Scientist: The site's standout residue is a helical arginine, reached by both antibody chains. The target is a VapC9 PIN-like domain-containing protein from Candidatus Micrarchaeota, and the binder is an Fv, numbered sequentially along each chain.

Target: MLEAVLDTNFLMLAHQFHVDIFGELRELLGGYKAVTCEGVIRELQRLSLEKGDDSAAARYALKMLKMREVEVKSNAGEVDEWILEYCAKKGAVACTVDKELVEKLKKEGVRVVVLRGKSRLQLA

Starting design: VH: EVKLVESGGGLVQPGGSLTLSCATSGFTFSKYDMYWVRQTPEKRLEWVAYIIASGSEKYYSDAVKGRFTISRDNAKNTLFLQMSRLKSEDTAVYYCARVQSFFTLYWGQGTSVTVSS VL: DVVMTQTPLSLPVSLGDQASISCRSSQSLLLPYLFSYVHWYLQKPGQSPKLLIYKVSDRASGVPDRFSGSGSGTDFTLKISRVEAEDLGVYFCSQNSYFYSITFGGGTKLEIK

Structure prediction before any mutation:
Amino acid sequence: MLEAVLDTNFLMLAHQFHVDIFGELRELLGGYKAVTCEGVIRELQRLSLEKGDDSAAARYALKMLKMREVEVKSNAGEVDEWILEYCAKKGAVACTVDKELVEKLKKEGVRVVVLRGKSRLQLA
Amino acid sequence: EVKLVESGGGLVQPGGSLTLSCATSGFTFSKYDMYWVRQTPEKRLEWVAYIIASGSEKYYSDAVKGRFTISRDNAKNTLFLQMSRLKSEDTAVYYCARVQSFFTLYWGQGTSVTVSS
Amino acid sequence: DVVMTQTPLSLPVSLGDQASISCRSSQSLLLPYLFSYVHWYLQKPGQSPKLLIYKVSDRASGVPDRFSGSGSGTDFTLKISRVEAEDLGVYFCSQNSYFYSITFGGGTKLEIK
């Protein structure tokens, strides 16, 4: 089954811009399994303890990950490096809004889902 | 053959200072978050300090905050705990531990610290 | 802070007996945004703790199937179906409320009658 790998800032966009990322991913990819890694969970948990808008978005992201039973993969090292290696090795789709990471992923032949216009997901 | 070997424990008076070291081998140290966890004479386990793989974020339990400093040297594969203003309740066996999947821990051998007048 | 209350503190058994160890958290671990995992460690005499069960019910590598974990919410249980001599030691449950904060149960000493 095709895997879609969710990064921290991508997950937070659902709250920030009121985007149904899981519904949009289904429309875009069809059958897929959402996954993330422990590093993303740690980043969201840290942000959820802070005050401000990022905290609310992080708590929302954590709730959605739990409600949707997104598989959490173990990872060593930095999140961005893990995403690049995992997606290239497994043929997974990466979901990120980090422009630098998007360019690295495209150079490795990895399909990338990005947010366009604060409202729509699309393949980059 | 992952190895975690703590050293630097000993007998120290209240108010004293001590630095613990944990020498690691058999894995890529710089990729792993690390803990110090202690076991009291009553055999209770308590987390002490946590450091992320890069060393840029550090966290402490309330019992040691402001008195202990965790650090790491990724080039030398070594974790440290600098302890100051030691109290009798800091008496424990101190373990370094590698964080594994789902925050499971792989524990070292431990080093004994006794704080006594 | 989440407190893990472990019972009993001492569990004398005969070899071949079934043993059951309970761990209760002071708050539910099913909270919507909480990613908390319950683990069990065994510390044999003279040794450091070693992972036995992770994520409530998953056995670590090399752990015999006579060990089983279960539970949800606030109540978690470790069972040993037939105690053997190598099972003696102190059992600890643990949980993390946040990625860096770990709290441990007080320990259960499994010992022969």

Colleague: That arginine is the target's R42, which meets heavy D33, heavy F103 and light F99. Nothing here is measured in a lab: structures and outcomes alike are computed predictions.

Scientist: The first step is light P to I at position 32, in CDR-L1, where proline rests against the target's K63. What happens?

Colleague: It scores below the start, which remains the working design. No reliable pose emerges. Proline's rigidity may help shape this loop in the starting context.

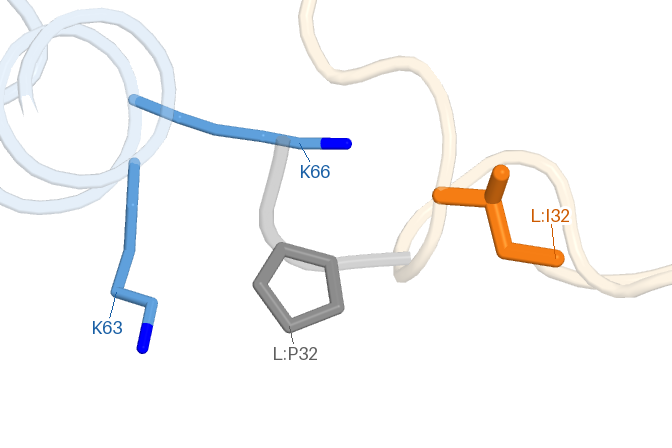
Light P to I at position 32 is overlaid on the earlier pose near target K63 and K66, with the old side chain gray, the new orange and the target blue. Each close-up shows one of several predicted models, with close polar atoms joined by dashes; the description keeps to bonds found in a majority of the models.

Scientist: What about light P to L at position 32 with light Y to F at position 33? The originals touch target K63 and R59, respectively.

Colleague: The pair also scores below the start and is dropped. Its placement is uncertain, so contacts cannot separate losing the proline from losing the hydroxyl.

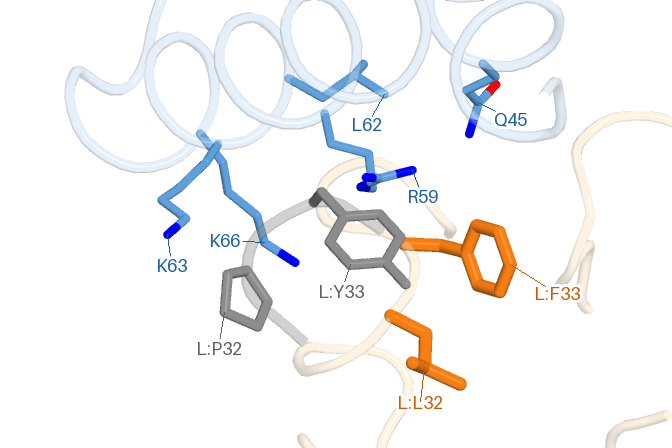
Light P to L at position 32 and Y to F at position 33 are overlaid on the earlier pose beside target Q45, R59, L62, K63 and K66.

Scientist: And heavy A to L at position 53, in CDR-H2? Alanine makes no lasting target contact.

Colleague: This scores above the start and becomes the working design. Leucine lies against the target's G77 and E78, probably because its extra length reaches a loop that alanine falls short of.

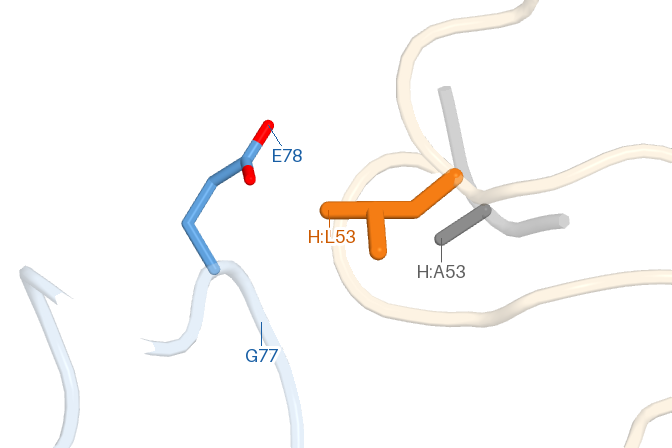
Heavy A to L at position 53 appears with target G77 and E78.

Scientist: Next come heavy D to Q at position 33 and light F to I at position 35. The aspartate forms a salt bridge with target R42. The phenylalanine contacts target I41, L62, L65 and K66, and its backbone hydrogen-bonds to Q45.

Colleague: Together they score far below the working design, with no dependable pose. Removing either the charge opposite R42 or the ring on that largely hydrophobic patch could be responsible.

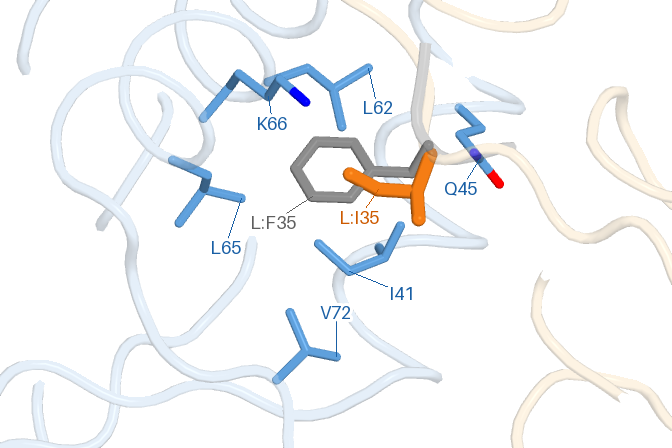
Light F to I at position 35 is shown among target I41, Q45, L62, L65, K66 and V72.

Scientist: How about heavy L to V at position 53 with light L to D at position 31? The heavy leucine touches target G77 and E78, while the light one's backbone hydrogen-bonds to K66.

Colleague: That scores far below the working design and cannot be placed with confidence. Valine has less reach, but the earlier design managed with alanine, so the new charge in CDR-L1 may contribute.

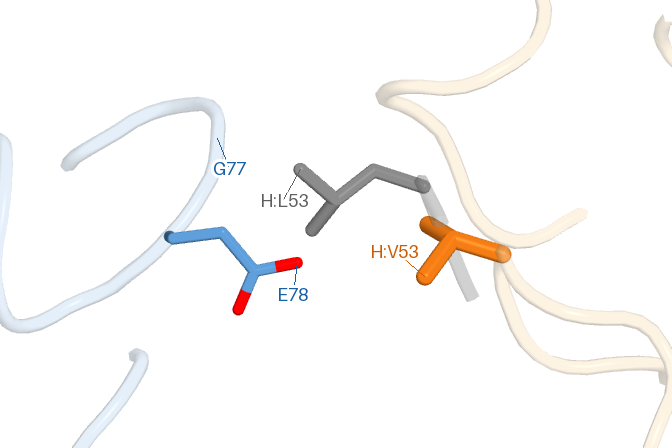
Heavy L to V at position 53 is drawn beside target G77 and E78.

Scientist: Now take light P to I at position 32 with light Y to L at position 98, in CDR-L3. The proline now only grazes target L62, K63 and K66, and the tyrosine brushes L49.

Colleague: The combination scores above the working design and replaces it. Light I32 settles against target L49, which light L98 just skims, and light L34 leans on K66. Heavy E57's salt bridge to target R46 disappears, as do the backbone bonds from light L31 and F35. Hydrophobic contact around L49 may compensate. Since this isoleucine fared poorly in the starting design, its effect seems to depend on context.

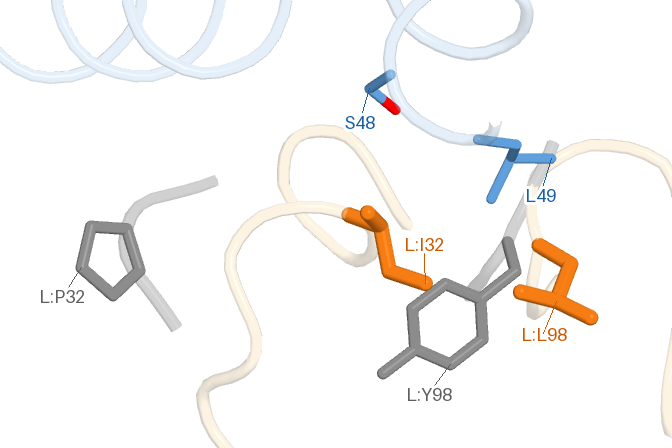
Light P to I at position 32 and Y to L at position 98 appear near target S48 and L49, with the old binder overlaid on the new pose.

Scientist: What does heavy F to S at position 102 do, in CDR-H3? Phenylalanine lies against target E38 and bonds to it through the backbone.

Colleague: Serine scores far below the working design. The backbone bond survives, but the packing goes. Light L98 gains contact with target L49, while light I32, L34 and F35 lose contacts with L49, K66 and I41, respectively. The ring's bulk probably helps seat the wider interface.

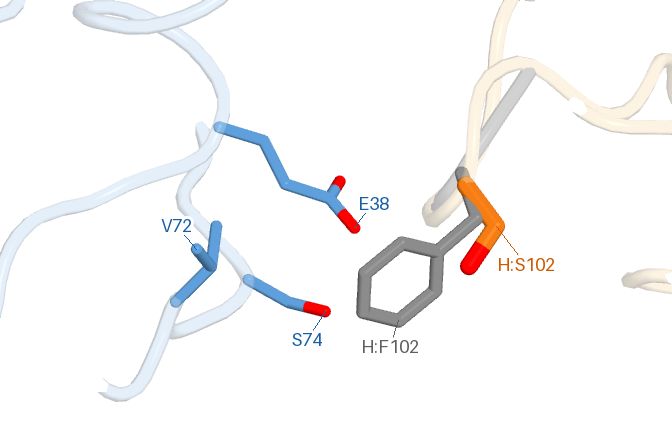
Heavy F to S at position 102 is shown with target E38, V72 and S74.

Scientist: Then heavy Y to D at position 50 with heavy F to W at position 103? The tyrosine grazes target R42, and the phenylalanine presses against it.

Colleague: The variant scores far below the working design, and its pose is unresolved. An acid near arginine sounds attractive, but it might be poorly accommodated here, or tryptophan might crowd the site.

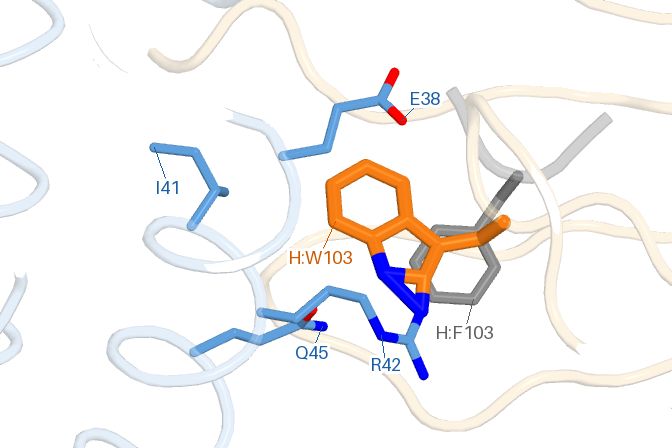
Heavy F to W at position 103 appears beside target E38, I41, R42 and Q45.

Scientist: Consider heavy F to L at position 102 with light F to N at position 35. The first ring sits on target E38, the second on I41, L62, L65 and K66.

Colleague: Without both rings, it scores far below the working design and has no trustworthy pose. Polar asparagine seems ill suited to that patch, though leucine could share the blame.

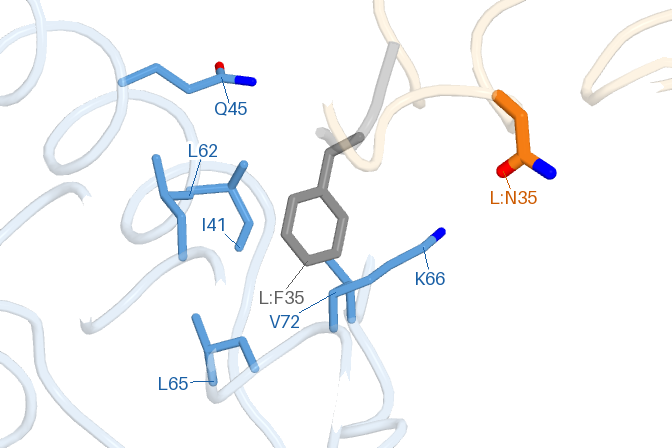
Light F to N at position 35 is overlaid on the earlier pose among target I41, Q45, L62, L65, K66 and V72.

Scientist: What of heavy I to Y at position 52 with light S to L at position 97? Neither original touches the target consistently.

Colleague: This pair scores above the working design, and both mutations carry forward. Heavy Y52 packs against target R42 and E78 and hydrogen-bonds to E78, while light L97 makes no stable contact. Heavy Y50 gains a hydrogen bond to R42, and heavy E57 trades packing on R46 for salt bridges to both arginines. Heavy F103 leaves R42, and light I32 leaves L49. Tyrosine's ring and hydroxyl plausibly suit the charged surface, but its contribution is not isolated.

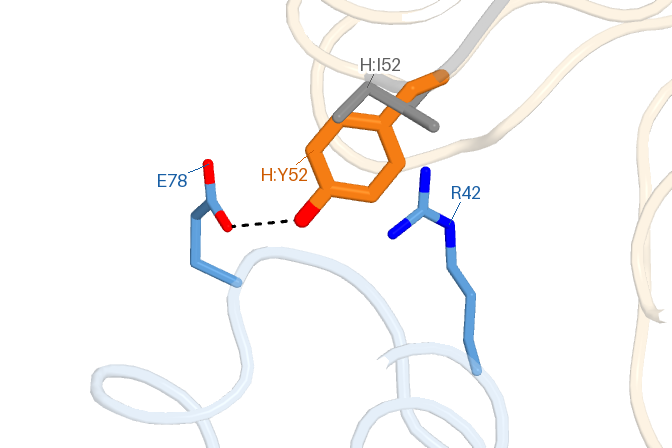
Heavy I to Y at position 52 is drawn with target R42 and E78.

Scientist: And light Y to F at position 33 with light F to L at position 99? The tyrosine now has no regular contact. The phenylalanine covers target R42, Q45 and R46, with a backbone bond to Q45.

Colleague: They score far below the working design. Neither replacement holds a contact. Heavy F103 returns to target R42, but heavy Y50 loses its bond there, and heavy Y52 stops packing on R42 and E78. The ring at light 99 may support that arrangement.

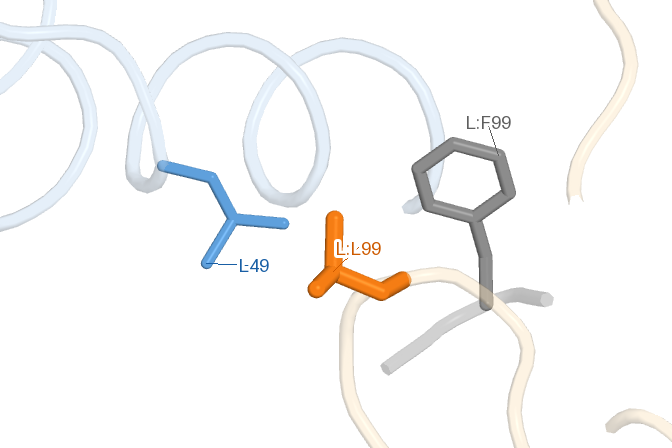
Light F to L at position 99 appears near target L49, with the old binder overlaid on the new pose.

Scientist: Suppose we make heavy Y to I at position 52 and light F to K at position 99. Those rings touch target R42 and E78, and R42, Q45 and R46, respectively.

Colleague: The result scores far below the working design, with no convincing pose. Isoleucine was tolerated earlier, so I suspect the lysine, which puts positive charge near two arginines.

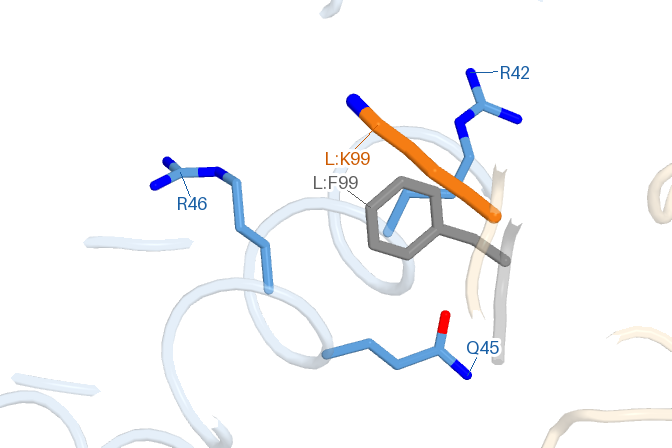
Light F to K at position 99 is shown with target R42, Q45 and R46.

Scientist: How do light L to V at position 34 and light F to H at position 35 fare? The leucine has no persistent contact, while the phenylalanine now touches target I41, L65, K66 and V72.

Colleague: They score below the working design. Neither new residue keeps hold of the target. Histidine is aromatic, but perhaps too small and polar for this patch, and valine may also alter the loop.

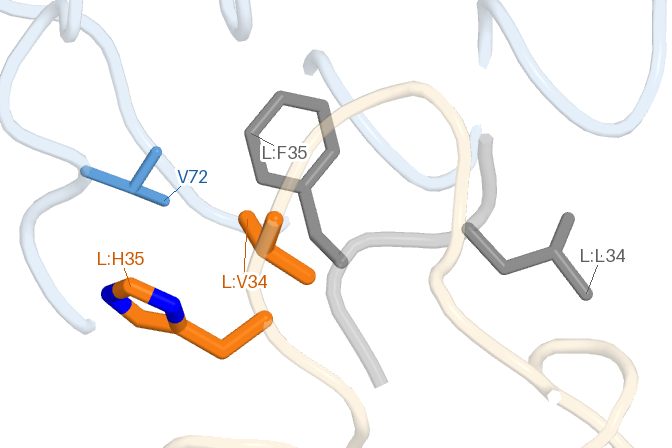
Light F to H at position 35 and L to V at position 34 appear near target V72, with the old binder overlaid on the new pose.

Scientist: What about heavy L to G at position 53 with light L to I at position 98? The heavy leucine rests on target G77 and E78, the light one now on L49.

Colleague: That version scores far below the working design. Both positions lose their contacts, heavy Y52 lets go of target E78, and heavy Y50 loses its bond to R42. Glycine's missing side chain and isoleucine's different branching could each spoil the fit.

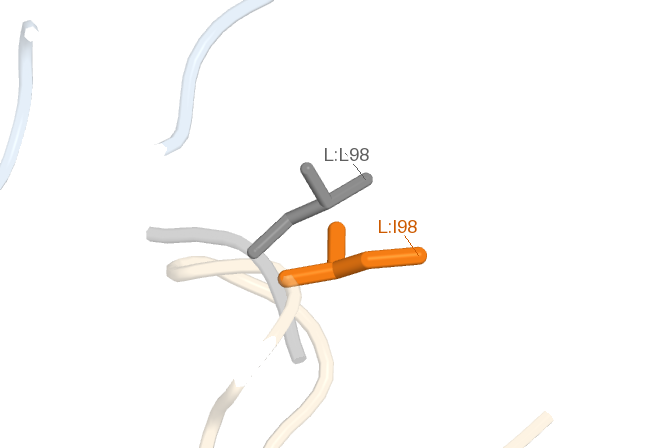
Light L to I at position 98 is shown with the old binder overlaid on the new pose and no target residue close enough to draw.

Scientist: And heavy F to L at position 103, where the ring now only brushes target E38?

Colleague: Leucine scores below the working design. It grazes target E38 and R42. Heavy E57 gains packing on R46 but loses its salt bridge to R42, and the bonds from heavy Y50 to R42 and light F99 to Q45 disappear. The ring may be positioning its neighbours.

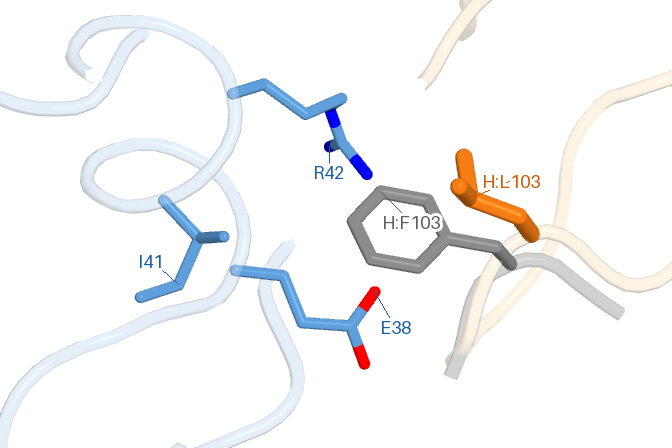
Heavy F to L at position 103 appears with target E38, I41 and R42.

Scientist: Which design is best overall?

Colleague: The one carrying heavy Y52 and L53 with light I32, L97 and L98. It scores far above the start, and its predicted interface is confident.

Final design: VH: EVKLVESGGGLVQPGGSLTLSCATSGFTFSKYDMYWVRQTPEKRLEWVAYIYLSGSEKYYSDAVKGRFTISRDNAKNTLFLQMSRLKSEDTAVYYCARVQSFFTLYWGQGTSVTVSS VL: DVVMTQTPLSLPVSLGDQASISCRSSQSLLLIYLFSYVHWYLQKPGQSPKLLIYKVSDRASGVPDRFSGSGSGTDFTLKISRVEAEDLGVYFCSQNLLFYSITFGGGTKLEIK

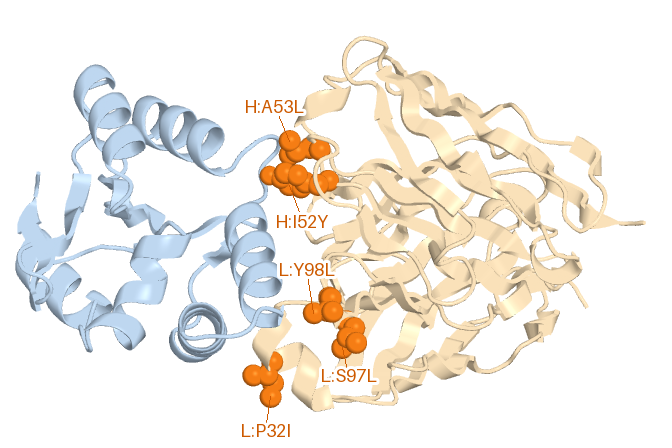
The whole final complex shows the target in pale blue, the binder in pale orange and side chains that differ from the start as orange spheres.

Scientist: So what does this target want from a binder?

Colleague: The predictions favor surrounding target R42 with acids at heavy 33 and 57, tyrosines at heavy 50 and 52, and phenylalanine at light 99. They favor phenylalanine at light 35 for the patch around target I41, L65 and V72, and leucine at light 98 for L49. Along the target's loop, heavy L53 covers G77 and E78, heavy K31 and Y32 meet A76, and heavy S101 bonds to S74.

The clearest single-mutation evidence supports leucine at heavy 53 and phenylalanines at heavy 102 and 103, so avoid shrinking those. Paired mutations argue more tentatively against smaller or polar residues at light 35, and against losing the ring or adding positive charge at light 99.